# Substitutions in a minibinder against Pseudomonas YhbS

The target, the predicted N-acetyltransferase YhbS from Pseudomonas (possibly one domain of it): MHVLIRAATVDDVDTLITIRTSVVQNHLSVEQMADLGITPQVLIDALRTARCAWVAEVDGQASAFSMVDLEAGEVFAMFVLPTHENLGLGRRLMAEAEAALFEHHDRVYLVTDGRDGIRANGFYQRLGWLKAGGADGDDVRYEKRRAR

The starting minibinder, of 73 residues: RRLSAGDLPPTKARVRGGRVTLRYRVPELTEEVRELAEAVAERLVEKGYKKVRFIVRSATDPDAEIIIELERQ

The two are predicted to dock like this:
Amino acid sequence: MHVLIRAATVDDVDTLITIRTSVVQNHLSVEQMADLGITPQVLIDALRTARCAWVAEVDGQASAFSMVDLEAGEVFAMFVLPTHENLGLGRRLMAEAEAALFEHHDRVYLVTDGRDGIRANGFYQRLGWLKAGGADGDDVRYEKRRAR
Amino acid sequence: RRLSAGDLPPTKARVRGGRVTLRYRVPELTEEVRELAEAVAERLVEKGYKKVRFIVRSATDPDAEIIIELERQ
């Protein structure tokens, strides 16, 4: 089994959408993404502007990705295909996201669904993220500081 | 830059049980931004989403935000 972690490029946009629409937790359909303004062109523009996303490949198959908002200091997305969970892909993708964010920020954050994030809470805590309280609605905010 | 459902990417988007959570970041929090966020929320309710929570944050002040909540009656 070969795992490759790499930066996403504009050529990955269809792949990112495929992964995003194939997850069970926090699922969006292609139609829902369009309703919400998350379109292929929006993703192309983001990837063209900055190195802000990473893909995990397992035996040549793109199976997970992460994405950040470099200006906000936020991990924007972290998704793993159900068939490739528990392979350490999330940890490796988070490492890339954190490194990129810490180039510009001393403190970074993410928001996750508190109901759907029971497993995600343990995951982020094991990576050294700390709960910083509620955010909005059922969401939970986590923060992490740069190691010095 | 104009705030709308089709013009700028949200920084977060989630749909659960007909509830939409959207997060946007804009250069400044202005009345025009508030009006656009309200219009987007109204459009989503017209499309059939039961509740919309729309959060707009300032890019220059991380503590400044506007929250719009709209529910289909």

The site on the target combined a helical face bearing Asp35, Leu36 and Val42, strands bearing Glu74, Phe76 and Val111, and a largely acidic region around Asp113, Asp136 and Asp139 that also held Arg115. The binder met it with three strands, a helix and adjoining loops.

All structures and effects below were computed, and none was confirmed by experiment. Each step applied substitutions to the incumbent, the best design up to that point, and was judged against it.

## The first strand and its polar neighbours

Step 1 made p.Arg16Glu in the binder's first strand, after which the binder was predicted to grip the target more tightly. Arg16 had formed salt bridges with the target's Asp113 and Asp138, but lay against its like-charged Arg115. Glu16 gave up those bridges and paired with Arg115, so turning that repulsion into attraction probably outweighed the loss. The variant became the incumbent.

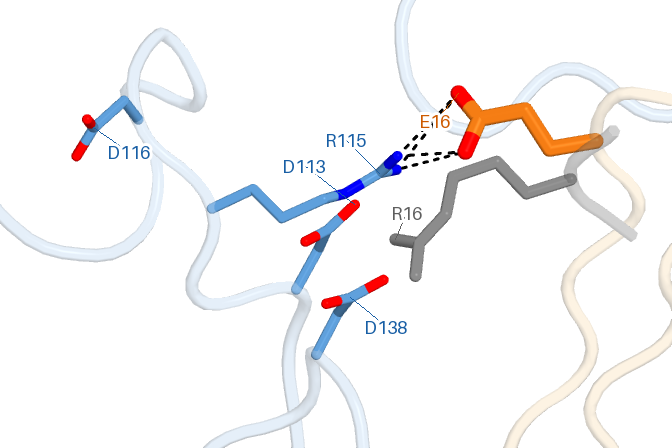
The p.Arg16Glu substitution beside Asp113, Arg115, Asp116 and Asp138, with the old side chain gray, the new one orange and target residues blue. These views use one predicted model apiece and draw its polar contacts as dashes; some don't hold up in repeat predictions, and the text doesn't count them.

Step 2 tested p.Lys12Ser in the same strand, and its computed binding placed it below the incumbent. Lys12 had only grazed the target around Asn26, Val111 and Asp113, while Ser12 made no lasting contact. The binder's Pro9 also left the target's Phe76. These modest changes offered no firm explanation, and lysine stayed.

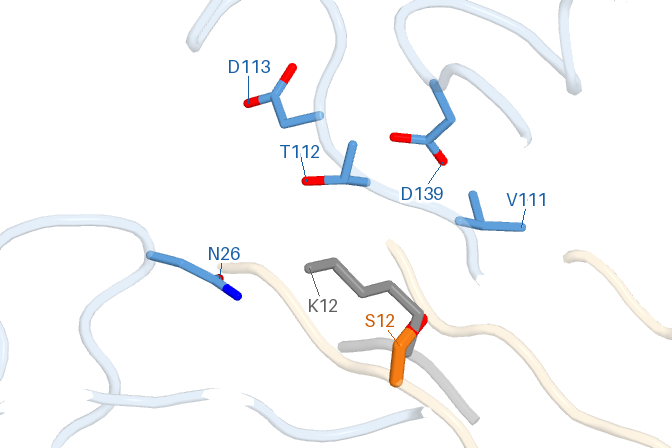
The p.Lys12Ser substitution with target Asn26, Val111, Thr112, Asp113 and Asp139.

Step 3 combined p.Arg2Val with the reversion p.Glu16Arg, a pair predicted to be detrimental to binding. Loop position 2 had no regular contact with either side chain. Arg16 bridged to the target's Asp113 and Asp116 but again faced Arg115. That repulsion was a plausible cause, although this step could not separate the substitutions. Neither was kept.

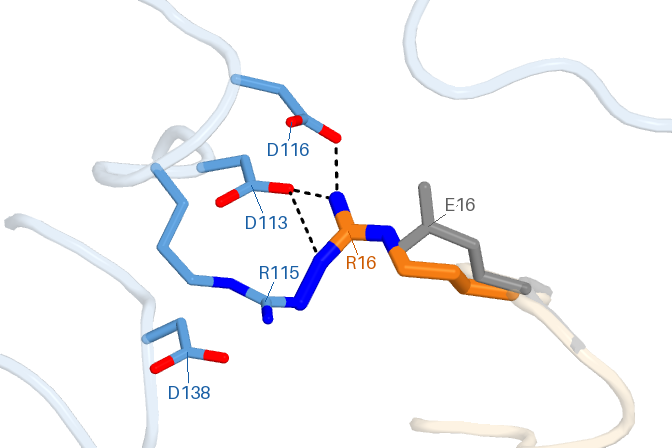
The p.Glu16Arg substitution with target Asp113, Arg115, Asp116 and Asp138.

## Contacts around the target's Asp35 and Leu36

In step 4, with p.Lys12Val and p.Lys47Gly, the modelled association seemed to deteriorate sharply. Lys47, in the binder's helix, had rested against the target's Asp35 and formed a salt bridge with it, whereas Lys12 had touched the target only lightly. Glycine cannot make that bridge and tends to destabilize helices. However, the variant could not be placed reliably on the target, so neither substitution could be singled out. Both were dropped.

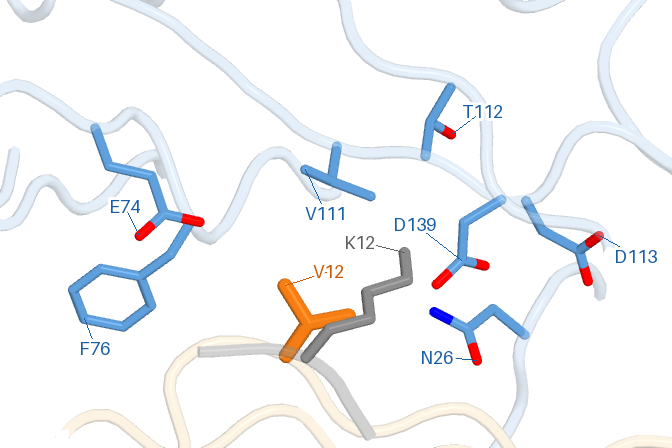
The p.Lys12Val substitution with target residues including Asn26, Phe76, Val111 and Asp113.

In step 5, the p.Leu44Met variant, modelled with the target, was seemingly a much weaker binder. Leu44 had packed from the binder's helix against the target's Asp35 and Leu36. Methionine is also hydrophobic, but it is longer, unbranched and more flexible, so leucine's shape may have mattered. No dependable binding pose emerged to test this idea, and leucine was retained.

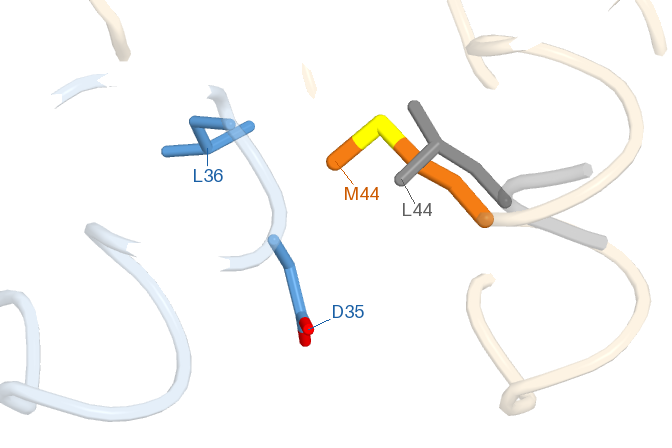
The p.Leu44Met substitution with target Asp35 and Leu36.

For the step 6 variant, p.Thr11Tyr with p.Tyr24Phe, predicted affinity fell steeply. Thr11, in the first strand, had lightly touched the target's Glu74 and Phe76; the larger Tyr11 instead hydrogen-bonded to the backbone of its Leu36. In the second strand, Phe24 lost the faint contact of Tyr24 with Leu36. The binder's Pro9 also left the target's Val42 and Phe76. Bulk at position 11 may have disturbed that loop, but the effects were not separable, and the pair was discarded.

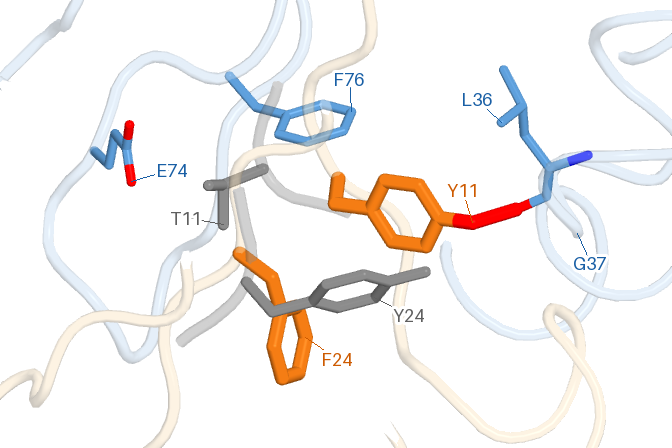
The p.Thr11Tyr and p.Tyr24Phe substitutions with target Leu36, Gly37, Glu74 and Phe76.

## The target's charged patches

Once p.Ala59Arg was made in step 7, the binder was expected to hold the target more tightly. Ala59, in a loop after the third strand, had made no sustained contact. Arg59 formed salt bridges with the target's Asp69 and Glu71 and packed against Glu71. A long, positive side chain apparently reached an acidic patch that alanine could not. The new incumbent carried Glu16 and Arg59.

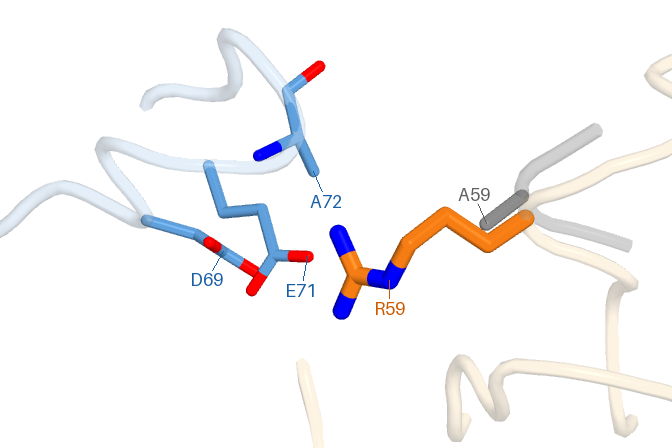
The p.Ala59Arg substitution with target Asp69, Glu71 and Ala72.

Step 8 tested p.Glu16Arg alone, and the prediction ranked it far below the incumbent. Arg16 regained salt bridges to the target's Asp113 and Asp138, but replaced the pairing with Arg115 by a like-charge contact. The binder's Ala13 also lost its backbone hydrogen bond to the target's Asn26. Despite the nearby aspartates, Arg115 appeared to determine which charge suited this position. Glu16 stayed.

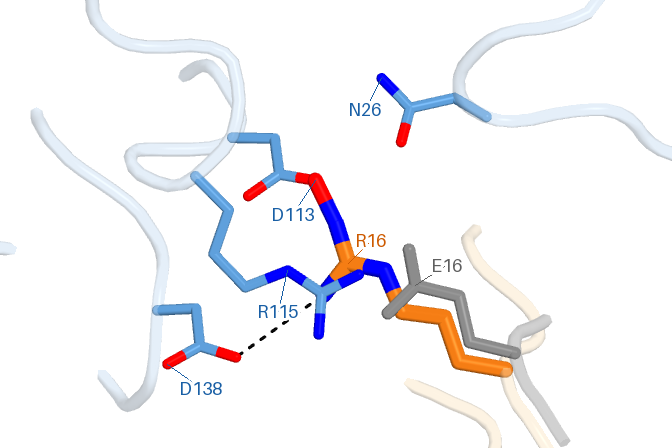
The p.Glu16Arg substitution with target Asn26, Asp113, Arg115 and Asp138.

Step 9 introduced p.Arg23Tyr in the second strand, which was computed to be strongly detrimental to binding. Arg23 had formed a salt bridge with the target's Asp139. Tyr23 hydrogen-bonded to that residue and packed against it, but the binder shifted, and its Pro9 and Val15 lost contact with the target's Phe76 and Gln32, respectively. A neutral hydroxyl was probably a poor replacement for a positive charge here. Arginine was kept.

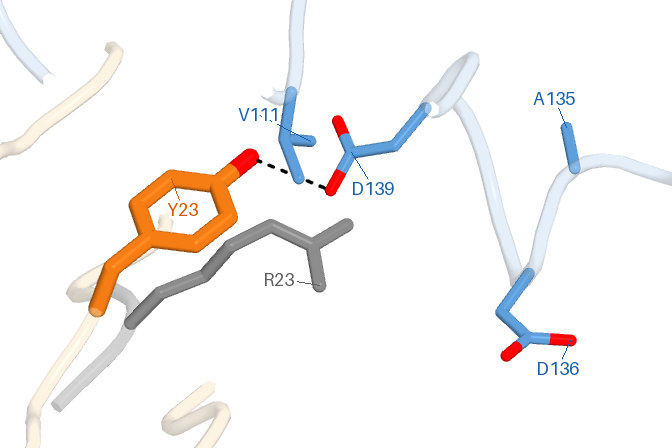
The p.Arg23Tyr substitution with target Val111, Ala135, Asp136 and Asp139.

## The sheet and the proline loop

With p.Lys12Ser, retested in step 10, the predicted association seemed to weaken. Lys12 had no persistent contact in this incumbent, whereas Ser12 packed against the target's Val111. The binder's Thr11 and Arg23 gained bonds to the target's Glu74 and Asp136, respectively, but Ala13 lost its backbone bond to Asn26 and Ile55 left Asp136. This mixed exchange did not clearly explain the result. The incumbent was unchanged.

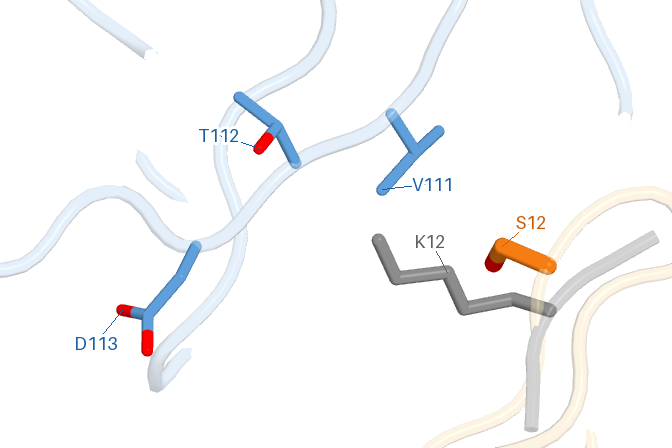
The p.Lys12Ser substitution with target Val111, Thr112 and Asp113.

The p.Pro9Thr variant of step 11 appeared, in the modelled complex, to be a weaker binder. Pro9, in the loop before the first strand, had lain against the target's Val42 and Phe76, while Thr9 reached only Val42. Proline's rigid, nonpolar ring may have suited this hydrophobic surface and steadied the loop, so it remained.

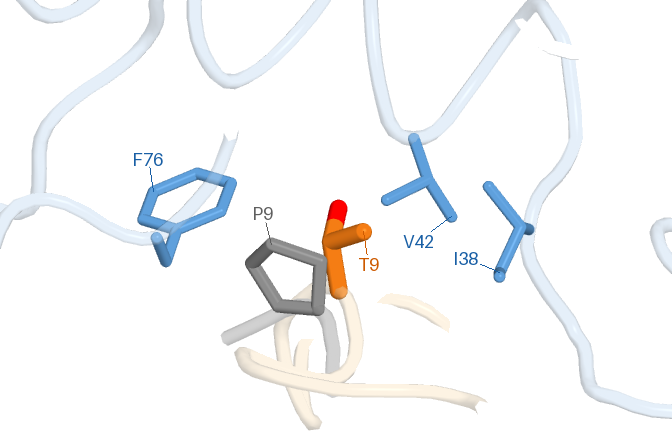
The p.Pro9Thr substitution with target Ile38, Val42 and Phe76.

Step 12 joined p.Lys12Ser to p.Pro62Gly, and computed affinity dropped markedly. Ser12, unlike Lys12, packed against the target's Phe76, while loop position 62 stayed clear of the target. The binder moved, separating its Pro9, Pro10 and Ala13 from the target's Phe76, Ile38 and Asn26, respectively. Since serine alone had cost less, the added flexibility of glycine may have deepened the loss. Neither substitution was retained.

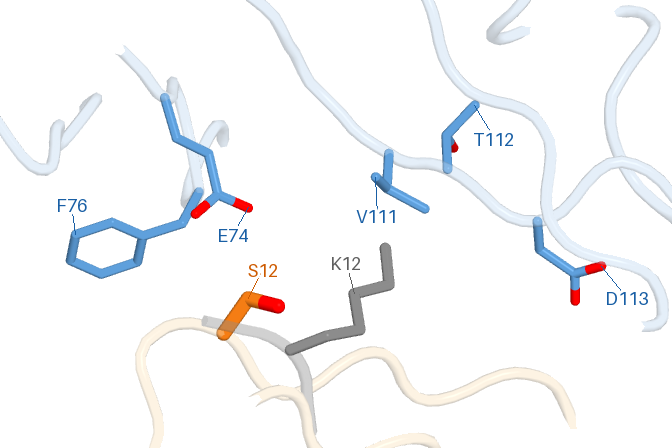
The p.Lys12Ser substitution with target Glu74, Phe76, Val111, Thr112 and Asp113.

Once p.Val20Ile and p.Arg23Tyr were made in step 13, both in the second strand, the binder was predicted to grip far more loosely. Ile20 packed against the target's Leu36, which Val20 had only brushed. Tyr23 again traded the salt bridge with the target's Asp139 for a hydrogen bond, and the pose shifted. The extra packing evidently did not rescue the tyrosine variant, and isoleucine's own effect remained unknown. The pair was rejected.

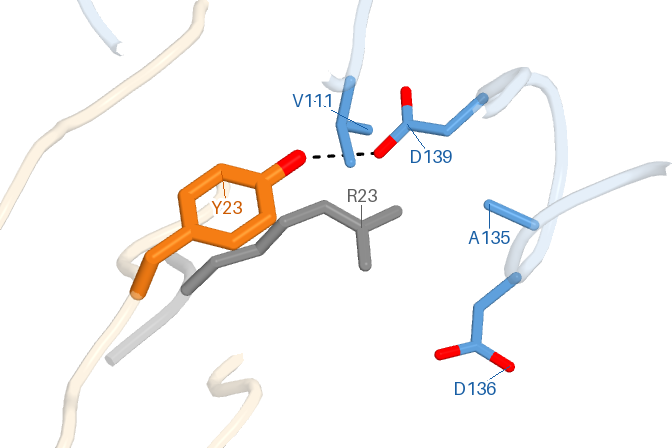
The p.Arg23Tyr substitution with target Val111, Ala135, Asp136 and Asp139.

Step 14 paired p.Lys12Ser with p.Phe54Leu, and modelled binding put the variant above the incumbent. Ser12 just reached the target's Val111, which Lys12 had not steadily touched; position 54, in the third strand, made no regular contact before or after. In a shifted pose, the binder's Thr11 bonded to the target's Glu74 and Arg23 to Asp136, while Pro9 left Phe76 and Arg59 left Asp69.

Those new bonds had also appeared with serine alone, so they did not explain the gain. Comparison with step 10 implicated Leu54, perhaps through packing within the binder, although it was never tested without Ser12. Both substitutions entered the incumbent.

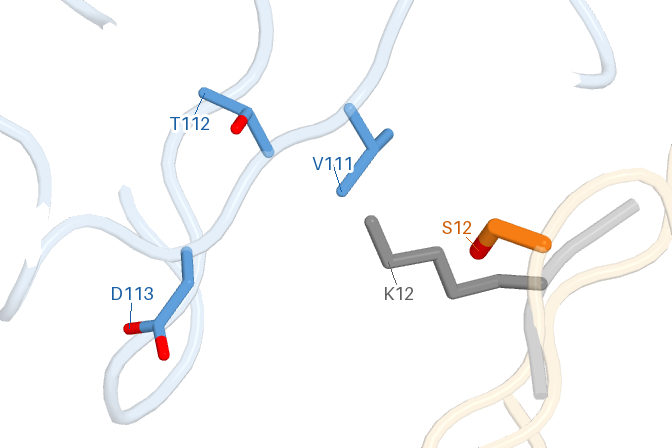
The p.Lys12Ser substitution with target Val111, Thr112 and Asp113.

## Flanking loops and the first strand

Step 15 combined p.Pro9Ala and p.Lys50Arg, which together were predicted to be highly detrimental to binding. Ala9 kept proline's contact with the target's Val42, and loop position 50 remained unengaged. The binder nevertheless moved, its Pro10 leaving the target's Ile38 and its Thr11 leaving Glu74. Loss of proline's rigidity would fit both this result and step 11, but Arg50 could also have contributed. Both were set aside.

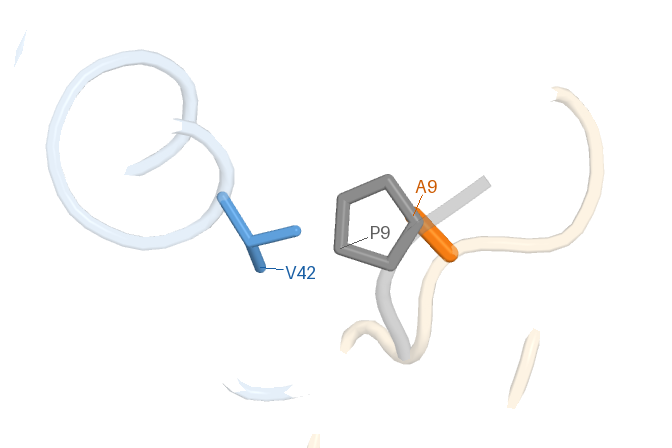
The p.Pro9Ala substitution with target Val42, the old binder superimposed on the new pose.

With p.Glu16Arg and p.Pro62Gly in step 16, the computed association seemed to worsen greatly. Arg16 bridged to the target's Asp113 but lay against Arg115, formerly the partner of Glu16. Gly62, like Pro62, made no stable contact. The pose changed, and the binder's Thr11 and Arg14 lost the target's Glu74 and Asn26, respectively. The result agreed with step 8, though glycine's share was unknown. The incumbent stood.

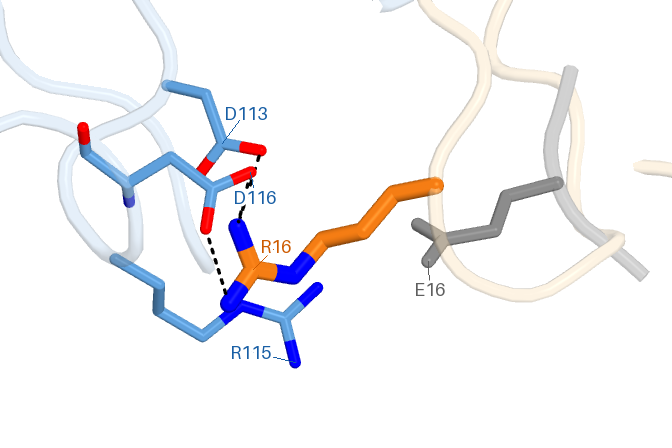
The p.Glu16Arg substitution with target Asp113, Arg115 and Asp116.

In step 17, the p.Tyr49Arg variant, modelled on the target, was seemingly a weaker binder. Tyr49, in the loop after the helix, had packed against the target's Asp35 and hydrogen-bonded to it. Arg49 formed no salt bridge there, and merely skimmed the target's Leu28 and Gln32 as the binder shifted. The ring's shape and hydroxyl probably suited Asp35 better than a flexible positive side chain did. Tyrosine was retained.

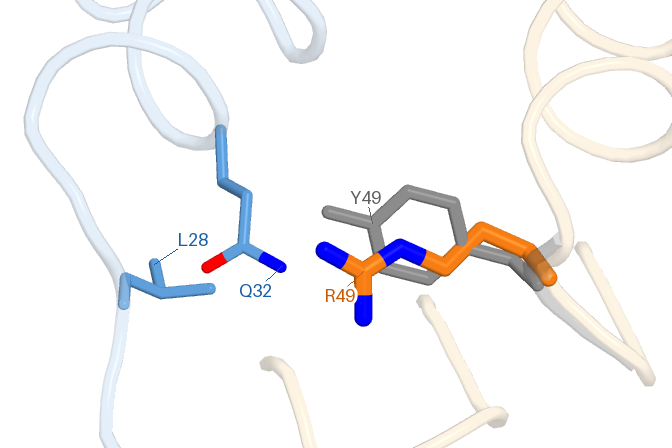
The p.Tyr49Arg substitution with target Leu28 and Gln32, the old binder superimposed on the new pose.

## What the target wants from a binder

The best design came from step 14 and carried p.Lys12Ser, p.Arg16Glu, p.Phe54Leu and p.Ala59Arg. It was predicted to bind far better than the starting design, with a confidently modelled interface.

Its sequence: RRLSAGDLPPTSARVEGGRVTLRYRVPELTEEVRELAEAVAERLVEKGYKKVRLIVRSRTDPDAEIIIELERQ

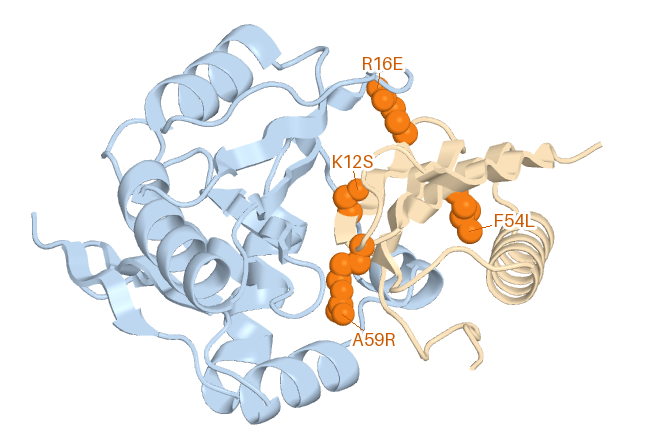
The final complex, with the target pale blue, the binder pale orange and side chains that differ from the start shown as orange spheres.

The predictions favored charges matched to individual target residues: glutamate at binder position 16 for Arg115, arginine at 23 for Asp136 and Asp139, and arginine at 59 for Glu71. Around the target's Asp35 and Leu36, they favored the binder's Leu44 and Tyr49, accompanied by the salt bridge from Lys47. Proline was preferred at position 9, beside the target's Val42. Serine at 12 was favored only together with leucine at 54.

Other binder residues supported the modelled interface without being tested singly. Pro10, Val15 and Leu22 supplied nonpolar contacts to the target's Ile38, Leu28 and Leu36, respectively. Thr11 and Arg25 engaged Glu74, the Ala13 backbone bonded to Asn26, and Arg14 paired with Asp113 and Asp139.

The predictions argued against arginine at binder positions 16 or 49, tyrosine at 23, methionine at 44 and threonine at 9. Glycine at 47 or 62 and tyrosine at 11 were also suspect, although each appeared only in combination with another substitution.